This nanobody covers a face of the target, a Barstar family protein from Erysipelotrichia bacterium, where a greasy patch of isoleucines on neighboring strands runs into a rim carrying positive charge. Barstar, the family's namesake, is the natural inhibitor of the ribonuclease barnase.

Target sequence: MNIYILNGKMFTTKKEAYSYLKRILPLPTYFSNNLDSLYDCLVDYLQNATIILINQKDLLDNLNDYGKNIIDVFEDVTKNVENFTFIKQ

Starting nanobody: QVQLVQSGGGLVQAGGSLRLSCAASVRIDDDVQMGWYRQAPGKQRELVADIFNENLIVYADSGKGRFTISRDNAKNTVYLQMNRLKPEDTAVYYCHAVFDGDGPTEAWGQGTQVTVSS

Backbone model:
């Protein structure tokens, strides 16, 4: 079981969000910095993982609807992949 | 301007121990995420350990069971205790902080070399 902390304060722009995600998560080099690619890569590469998002308010304040879409991707992976857990704090 | 000043490191034989320290120029508390990263020659910078508070500590597999992250908020300092060091642990180690409130979002330390000889 691998645990990852994502800090919502680091999601300052779309570009910085994907740079940050690539730094923290074991995403493959072909990751395309978009929501569809994020979903596919999480399903394929982060099995048996727990993602803890702290400071989600900052993520939403910085990115608005796009921030909600990022959160929805993580929630969708949790619903469709056994042994993937997403915790918001 | 926030600075993270690292100390410790150096040359050590395999099986040995080192303690890295990182002092912040501003107050750190439990709302400040602290962490240690490392970068070996020809490799990307990778997470070693993260700490938010005593109940949220994460270790990368490479150092799990051998490395311990801790913080002393009274001294504005985060530590990385590294035991049973291996040649594979040879890298430049960087302290990292993500701040709360007004000011810069993050800061990195200057880096310190850890070299583990066989």
């Amino acid at each position: 079981m691998n645990i990852y902390i994502l800090n919502g304060k680091m999601f300052t722009t779309k570009k910085e969000a994907y740079s940050y995600l690539k730094r923290i998560l074991p995403l493959p080099t072909y990751f395309s910095n978009n929501l569809d690619s994020l979903y596919d890569c999480l399903v394929d590469y982060l099995q048996n993982a727990t993602i803890i998002l702290i400071n989600q308010k900052d993520l939403l304040d910085n990115l608005n609807d796009y921030g909600k879409n990022i959160i929805d991707v993580f929630e969708d992976v949790t619903k469709n992949v056994e042994n993937f857990t997403f915790i918001k704090q | 301007q926030v600075q993270l000043v690292q100390s410790g490191g150096g040359l050590v034989q395999a099986g040995g121990s080192l303690r890295l320290s990182c002092a912040a120029s501003v107050r750190i508390d439990d709302d400040v995420q602290m962490g240690w990263y490392r970068q070996a020659p020809g490799k990307q910078r990778e997470l070693v350990a993260d700490i938010f508070n005593e109940n949220l500590i994460v270790y990368a597999d490479s150092g799990k069971g051998r490395f311990t992250i801790s913080r002393d908020n009274a001294k504005n300092t985060v530590y990385l205790q590294m035991n049973r060091l291996k040649p594979e642990d040879t890298a430049v180690y960087y302290c990292h902080a993500v701040f709360d409130g007004d000011g810069p979002t993050e800061a990195w330390g200057q880096g310190t070399q850890v070299t583990v000889s066989s």

Numbering is sequential along each chain. At the start, the nanobody's Phe52, Leu56 and Val58, all in CDR2, pack on the target's Ile3, Ile5, Ile52 and Ile54. Gln33 in CDR1 hydrogen-bonds to the target's Asn7. In CDR3, Val98 packs on Lys9 and Met10, Asp100 forms a salt bridge with Lys9, Thr105 packs on Lys9, and Glu106 packs on Met10 and pairs with Arg23. Framework Tyr37 also packs on Arg23.

Every structure and every verdict below comes from computation, not measurement: each variant's complex is modelled, and its interface is scored. The starting design is the first parent, and a variant replaces the parent only if it ranks better.

## Variant 1: glutamine 33 to alanine

This substitution is in CDR1, where the parent's Gln33 hydrogen-bonds to the target's Asn7.

The variant is far inferior by the score, and the parent stays. The model finds no reliable placement for it, so no new contacts can be read. Alanine has no polar group to offer Asn7, which probably matters here.

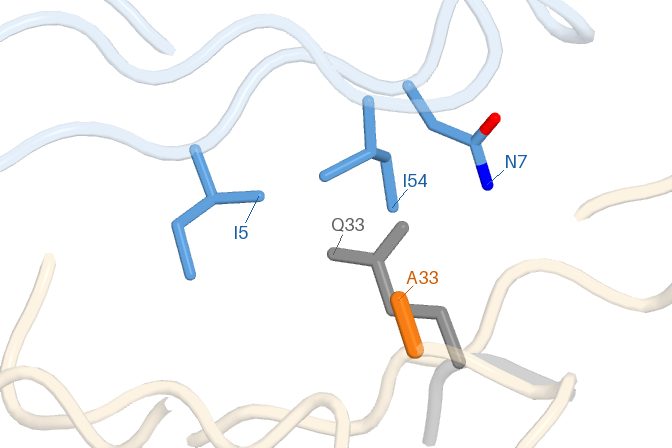
Glutamine 33 to alanine, with the old side chain in gray, the new one in orange and the target's Ile5, Asn7 and Ile54 in blue. Dashes in these pictures mark polar contacts in a single prediction; the text goes by what most predictions agree on, which may be fewer bonds.

## Variant 2: positions 56, 99 and 106

Three substitutions arrive together: leucine 56 to tryptophan, phenylalanine 99 to lysine, and glutamate 106 to valine. Leu56 packs on the target's Ile5 and Ile52, Phe99 only grazes Lys9, and Glu106 packs on Met10 and pairs with Arg23.

The set is predicted to diminish binding greatly, so the parent is kept. Its docking cannot be trusted, and the three effects cannot be separated. One plausible contributor is Lys99, which brings a positive charge near the target's own Lys9.

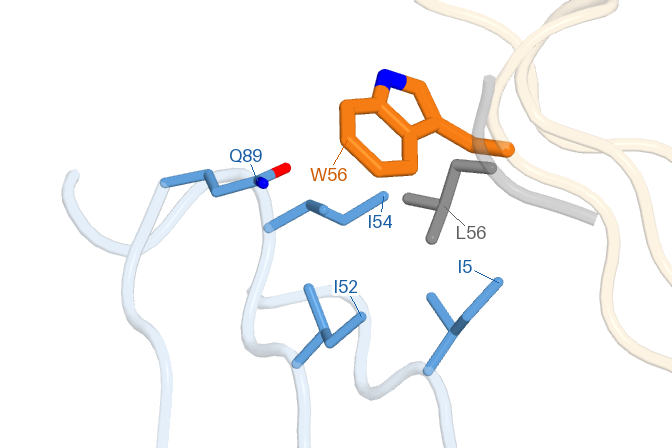
Leucine 56 to tryptophan, laid onto the parent's pose, with the target's Ile5, Ile52, Ile54 and Gln89.

## Variant 3: positions 99 and 106

Here phenylalanine 99 becomes leucine and glutamate 106 becomes lysine. Phe99 has only marginal contact with the target's Lys9, while Glu106 packs on Met10 and holds the salt bridge to Arg23.

The pair ranks far worse and is dropped. No dependable pose emerges. Lys106 would place a positive charge where the target already has Arg23, so repulsion is a likely factor, though the pair does not isolate it.

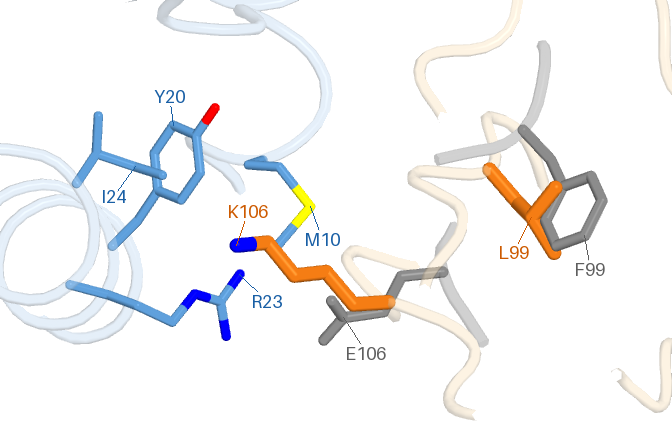
Glutamate 106 to lysine and phenylalanine 99 to leucine, laid onto the parent's pose, with the target's Met10, Tyr20, Arg23 and Ile24.

## Variant 4: positions 105 and 106

Threonine 105 to methionine is combined with glutamate 106 to lysine. Thr105 packs on the target's Lys9; Glu106 has the Met10 and Arg23 contacts already described.

This variant is computed to be strongly unfavorable, and the parent is unchanged. The modelled complex is again too uncertain to interpret. Like charges at Lys106 and the target's Arg23 may contribute, but the role of Met105 remains unknown.

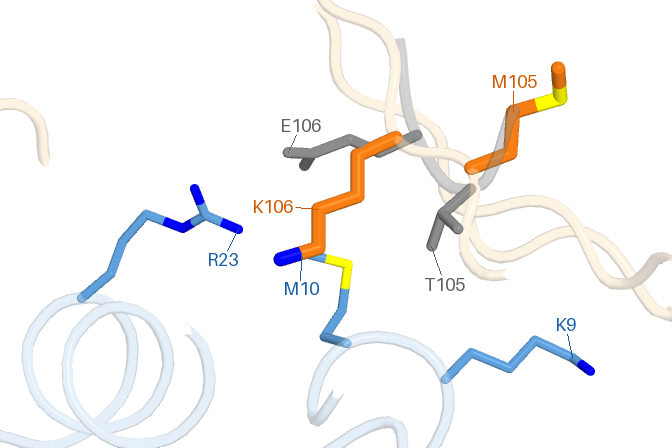
Glutamate 106 to lysine and threonine 105 to methionine, laid onto the parent's pose, with the target's Lys9, Met10 and Arg23.

## Variant 5: valine 98 to alanine

A single CDR3 substitution trims Val98, which packs on the target's Lys9 and Met10.

It is predicted to be highly deleterious, and the parent stands. The binder loses its confident placement. Because this change is tested alone, the result belongs to position 98; the likely reason is that alanine offers too little greasy surface.

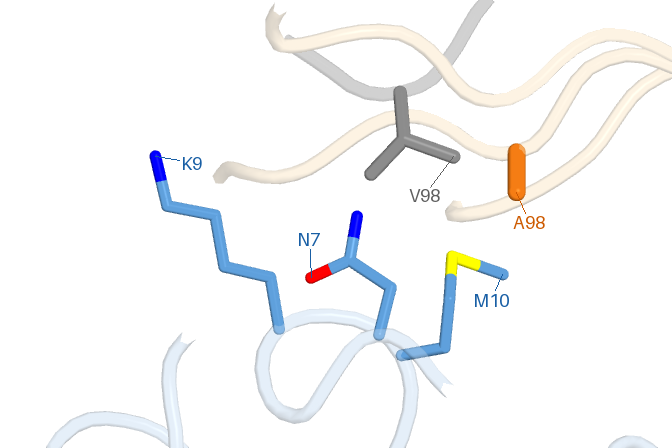
Valine 98 to alanine, with the target's Asn7, Lys9 and Met10.

## Variant 6: positions 96, 99 and 105

Three CDR3 substitutions are made: histidine 96 to asparagine, phenylalanine 99 to tyrosine, and threonine 105 to tryptophan. His96 lies at the edge of contact with the target's Arg23, Phe99 likewise with Lys9, and Thr105 packs on Lys9.

By the score the variant is far inferior, and it is not carried forward. No pose is secure enough to show new contacts. Tryptophan is much larger than threonine and may crowd the interface, but the combination leaves this unproven.

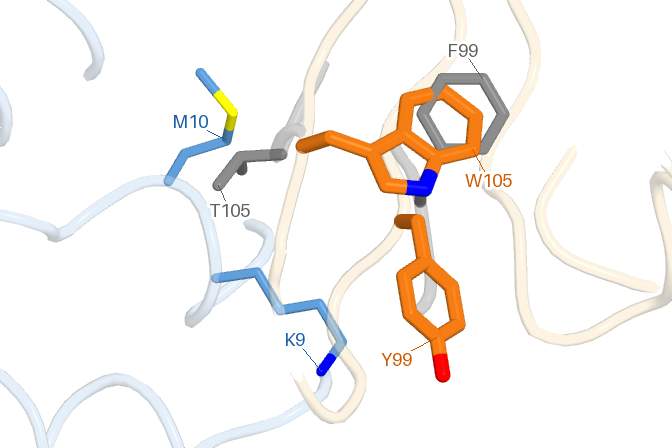
Threonine 105 to tryptophan and phenylalanine 99 to tyrosine, laid onto the parent's pose, with the target's Lys9 and Met10.

## Variant 7: positions 56 and 106

Leucine 56 to methionine joins glutamate 106 to threonine. Leu56 packs on the target's Ile5 and Ile52; Glu106 packs on Met10 and pairs with Arg23.

The pair ranks far worse, leaving the parent in place. The model cannot settle the complex. Threonine has no charge for Arg23 and little greasy surface for Met10, which may be part of the problem, while Met56 remains greasy and its share is unclear.

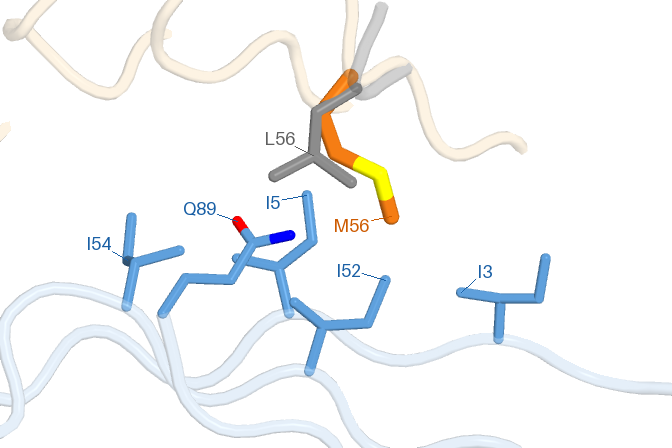
Leucine 56 to methionine, laid onto the parent's pose, with the target's Ile3, Ile5, Ile52, Ile54 and Gln89.

## Variant 8: positions 30 and 33

Two CDR1 substitutions are paired: aspartate 30 to asparagine and glutamine 33 to glutamate. Asp30 has no steady contact with the target, and Gln33 hydrogen-bonds to Asn7.

The variant is predicted to boost binding and becomes the new parent. Glu33 keeps the hydrogen bond to Asn7 and also packs on Ile54. The binder shifts: Leu47 now packs on the target's Ile3 and Ile5, and Asp50 on Ile5, while Tyr37 gives up Arg23 and Leu56 gives up Ile5. The added greasy contacts may explain the gain, but credit cannot be divided between the two substitutions.

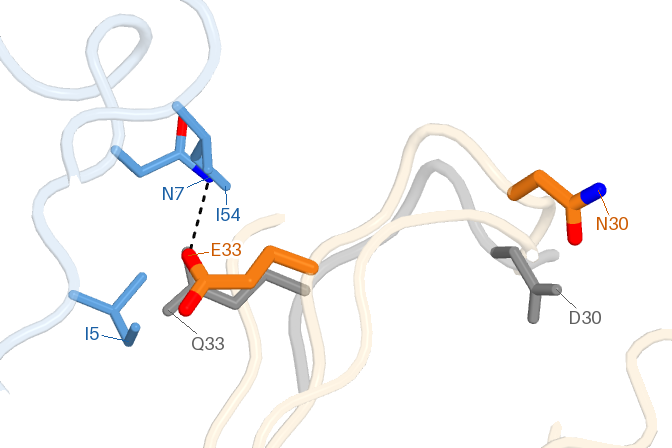
Glutamine 33 to glutamate and aspartate 30 to asparagine, with the target's Ile5, Asn7 and Ile54.

## Variant 9: positions 59, 104 and 106

On the new parent, tyrosine 59 becomes aspartate, proline 104 becomes histidine, and glutamate 106 becomes lysine. Tyr59 lightly brushes the target's Ile3, Pro104 packs on Lys9 and Thr12, and Glu106 still engages Met10 and Arg23.

The trio is computed to be very unfavorable and is set aside. No trustworthy pose results. Lys106 again faces the target's Arg23 with the same charge, a plausible contributor among three entangled changes.

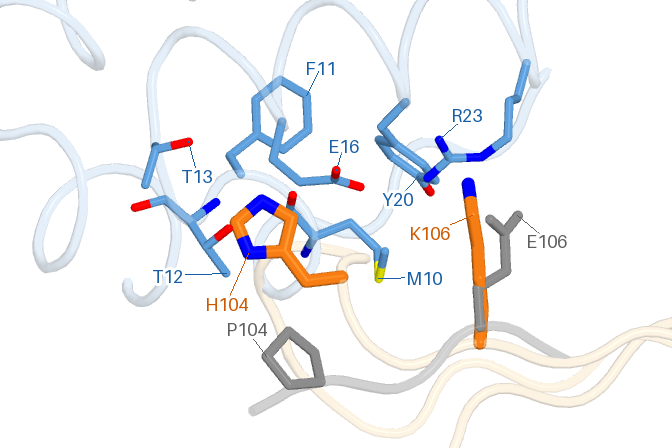
Glutamate 106 to lysine and proline 104 to histidine, laid onto the parent's pose, with nearby target residues including Met10, Thr12, Tyr20 and Arg23.

## Variant 10: positions 56, 98 and 100

The substitutions are leucine 56 to serine, valine 98 to leucine, and aspartate 100 to glutamate. Leu56 now sits only loosely near the target's Ile54 and Gln89, Val98 packs on Asn7 and Met10, and Asp100 forms its salt bridge with Lys9.

This variant is far inferior by the score, so the parent remains. Its placement is unreliable. Glu100 keeps the negative charge, so lost charge does not explain the result, and the contacts do not reveal which change is responsible.

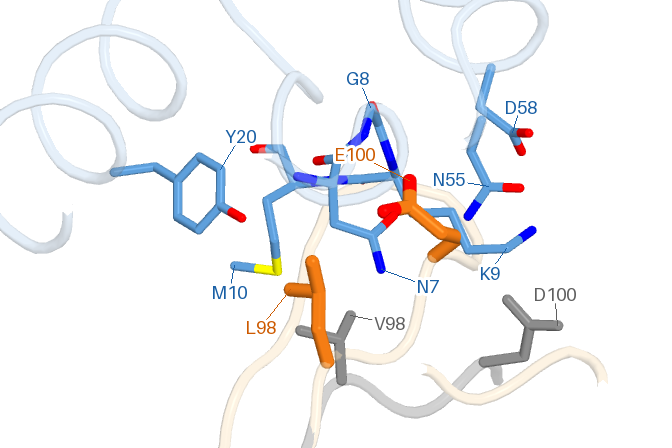
Aspartate 100 to glutamate and valine 98 to leucine, laid onto the parent's pose, with nearby target residues including Asn7, Lys9, Met10 and Tyr20.

## Variant 11: valine 98 to phenylalanine

Position 98 is tested alone again. The parent's Val98 packs on the target's Asn7 and Met10.

The substitution is predicted to be severely deleterious, and the parent holds. The modelled pose loses its certainty. Phenylalanine is greasy, so polarity is not the issue; its bulk probably is.

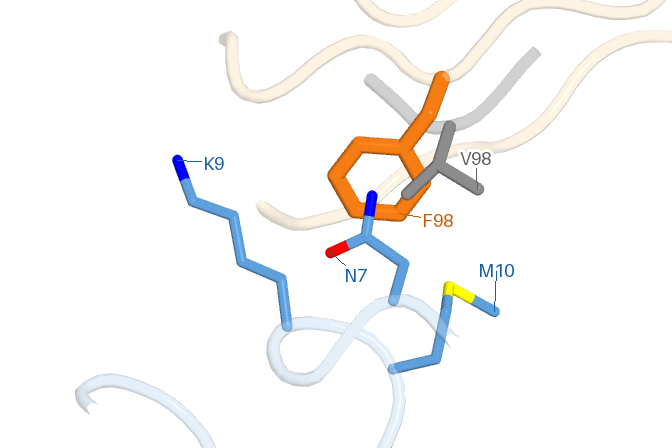
Valine 98 to phenylalanine, with the target's Asn7, Lys9 and Met10.

## Variant 12: positions 52 and 106

Phenylalanine 52 to isoleucine is paired with glutamate 106 to leucine. Phe52 packs on the target's Ile54 and Asn55; Glu106 packs on Met10 and pairs with Arg23.

The pair is predicted to be neutral, and the parent is retained. Ile52 still packs on Ile54 but not on Asn55. Leu106 loses the salt bridge yet packs on Met10, Tyr20 and Arg23, so greasy contact may be making up for the lost charge pairing.

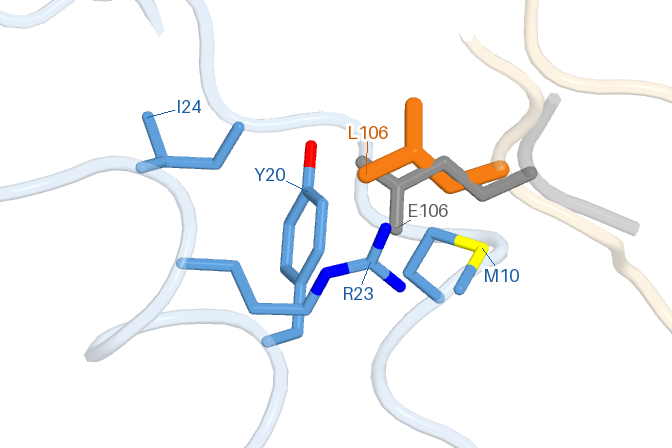
Glutamate 106 to leucine, with the target's Met10, Tyr20, Arg23 and Ile24.

## Variant 13: glutamate 106 to leucine

Now the position 106 substitution stands alone, replacing the side chain that packs on the target's Met10 and pairs with Arg23.

It ranks level with the parent, which stays. Leu106 packs on Met10 and Tyr20. With the position isolated, the inference is firmer: added greasy packing can roughly offset the lost salt bridge.

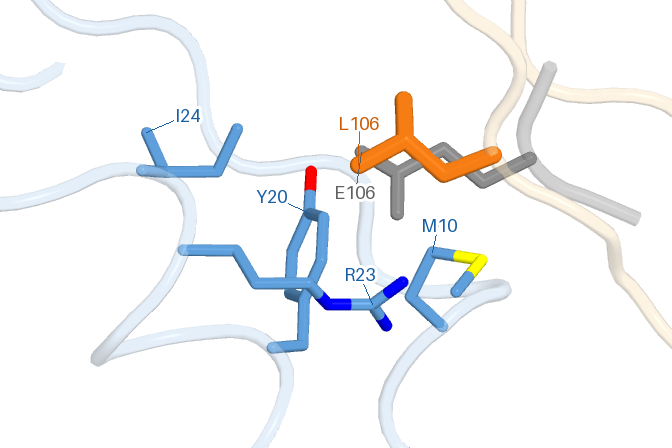
Glutamate 106 to leucine as a single substitution, with the target's Met10, Tyr20, Arg23 and Ile24.

## Variant 14: valine 98 to isoleucine

Val98, packed on the target's Asn7 and Met10, is exchanged for a slightly larger greasy residue.

The variant ranks better and becomes the parent. Ile98 keeps both contacts and adds Tyr20, while Leu56 now packs on Gln89. The modest extra size seems to fill space that alanine leaves empty, without the bulk of phenylalanine.

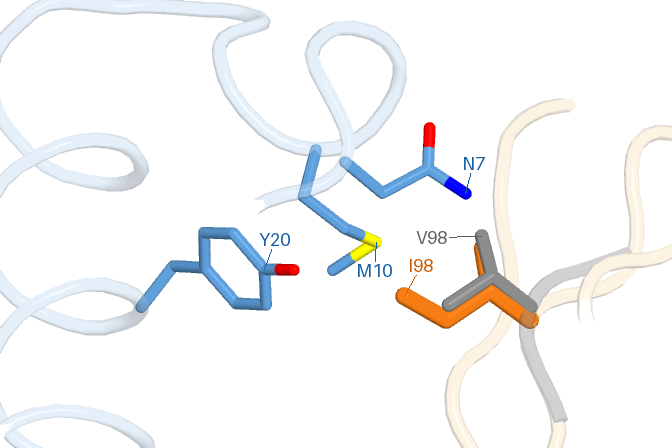
Valine 98 to isoleucine, with the target's Asn7, Met10 and Tyr20.

## Variant 15: phenylalanine 52 to threonine

Phe52 in CDR2, which packs on the target's Ile54 and Asn55, is replaced on its own.

The substitution is predicted to diminish binding sharply, and the parent is kept. A confident pose is lost. Threonine is smaller and more polar, and is probably a poor partner for Ile54.

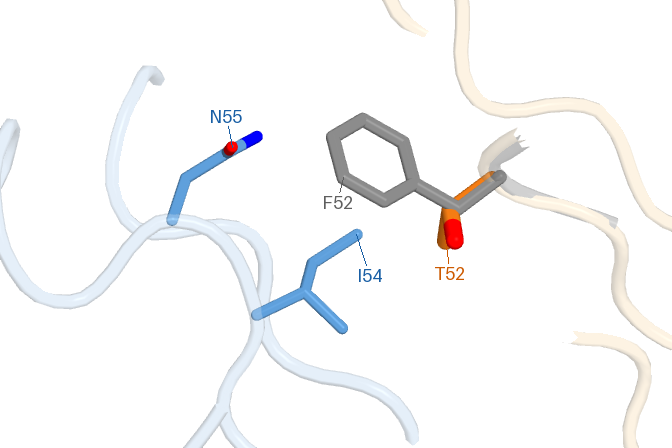
Phenylalanine 52 to threonine, laid onto the parent's pose, with the target's Ile54 and Asn55.

## Variant 16: positions 33, 98 and 106

Glutamate 33 becomes isoleucine, isoleucine 98 becomes leucine, and glutamate 106 becomes tyrosine. Glu33 hydrogen-bonds to the target's Asn7 and packs on Ile54; Ile98 packs on Asn7, Met10 and Tyr20; Glu106 engages Met10 and Arg23.

Together they are computed to be highly unfavorable, so the parent survives. The complex cannot be placed with confidence. Ile33 cannot hydrogen-bond to Asn7 through its side chain, a likely but not isolated cause.

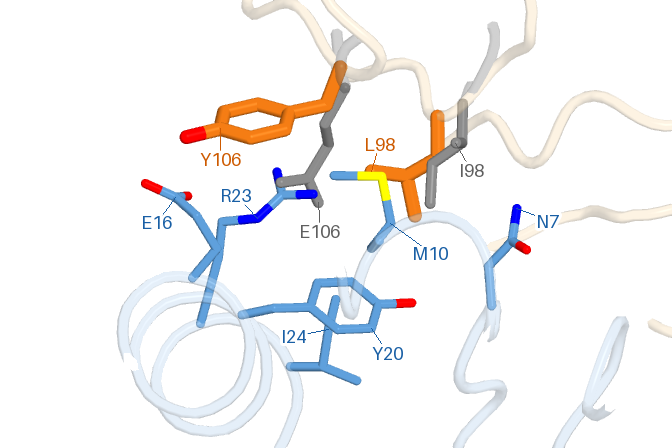
Isoleucine 98 to leucine and glutamate 106 to tyrosine, with nearby target residues including Asn7, Met10, Tyr20 and Arg23.

## Variant 17: positions 56, 100 and 106

The set is leucine 56 to arginine, aspartate 100 to glutamine, and glutamate 106 to tryptophan. Leu56 packs on the target's Gln89, Asp100 forms a salt bridge with Lys9, and Glu106 packs on Met10 and pairs with Arg23.

The variant ranks far worse and goes no further. Its modelled position is unsettled. Gln100 is neutral and cannot maintain the charge pairing with Lys9, which may contribute, though three changes are mixed.

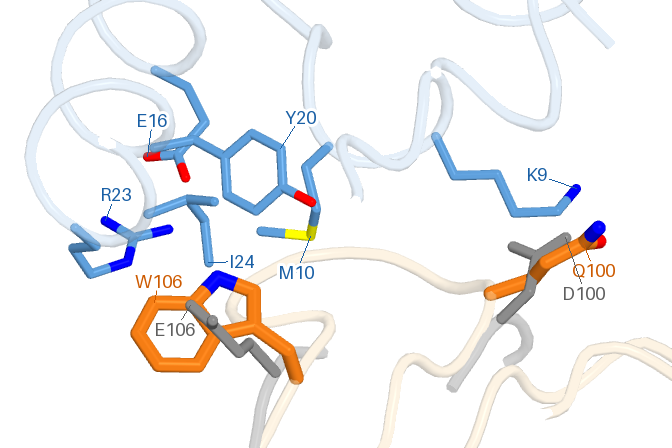
Glutamate 106 to tryptophan and aspartate 100 to glutamine, laid onto the parent's pose, with nearby target residues including Lys9, Met10, Tyr20 and Arg23.

## Variant 18: positions 34, 59 and 101

Methionine 34 becomes serine, tyrosine 59 becomes valine, and glycine 101 becomes leucine. Met34 and Gly101 have no steady contact with the target, and Tyr59 merely skims Ile3.

The trio is superior by the score and becomes the parent. Ser34 and Leu101 still make no steady contact, and Val59 touches Ile3 as faintly as before. Leu56 loses Gln89, and Val58 loses Ile5 and Ile52. The contacts do not explain the improvement, and no single substitution can claim it.

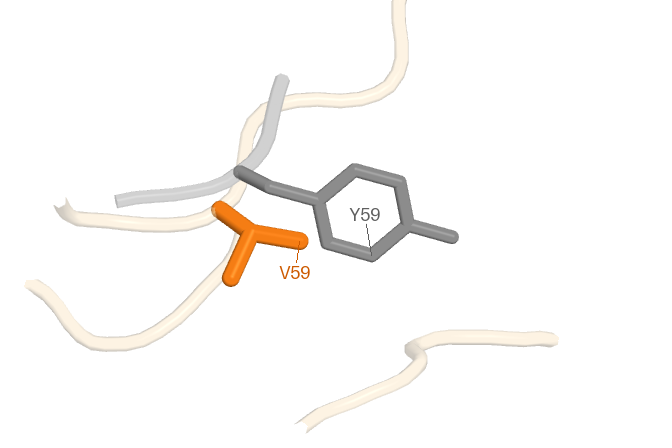
Tyrosine 59 to valine, with no target residue close enough to be drawn.

## What this target wants from a binder

The last parent is the best design overall, and it ranks far better than the starting nanobody. It carries asparagine 30, glutamate 33, serine 34, valine 59, isoleucine 98 and leucine 101.

Final nanobody: QVQLVQSGGGLVQAGGSLRLSCAASVRIDNDVESGWYRQAPGKQRELVADIFNENLIVVADSGKGRFTISRDNAKNTVYLQMNRLKPEDTAVYYCHAIFDLDGPTEAWGQGTQVTVSS

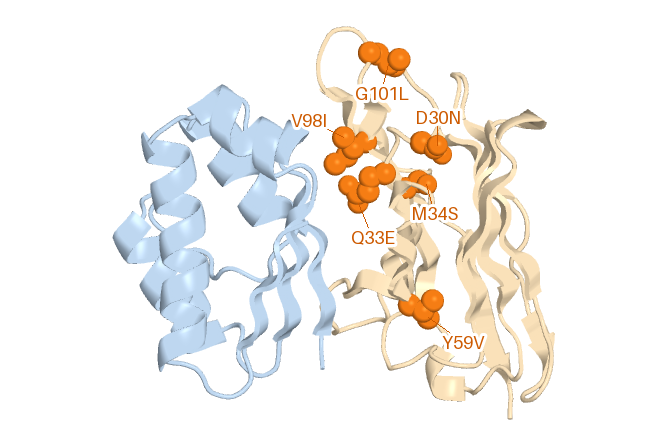
The whole final complex, with the target in pale blue, the binder in pale orange and the side chains that differ from the start as orange spheres.

The predictions favor a binder that matches both the greasy strands and the charged rim. At position 33, they favor a polar side chain that can reach the target's Asn7; alanine fails alone, and isoleucine fails within a set. At position 52, a sizable greasy side chain suits Ile54, and threonine is best avoided. Leu47 and Val58 add greasy contacts to Ile3, with Leu47 also reaching Ile5.

Position 98 is the most sharply defined: isoleucine is favored over valine, while alanine appears too small and phenylalanine too large. Leucine there appears only in failed combinations, so its own effect is uncertain.

Near the rim, Asp100 pairs with Lys9, and keeping it is the cautious choice, since its replacements were tested only in failing sets. Position 106 accepts either glutamate, which pairs with Arg23, or leucine, which packs on Met10 and Tyr20. Lysine there is worth avoiding, with the caveat that it was never tested alone. Pro104 packs on Lys9, Met10 and Thr12, and Arg45's side chain hydrogen-bonds to the backbone of Arg23; both are sensible to keep. Finally, the gain from positions 34, 59 and 101 shows that residues with little or no direct contact can still matter to the prediction.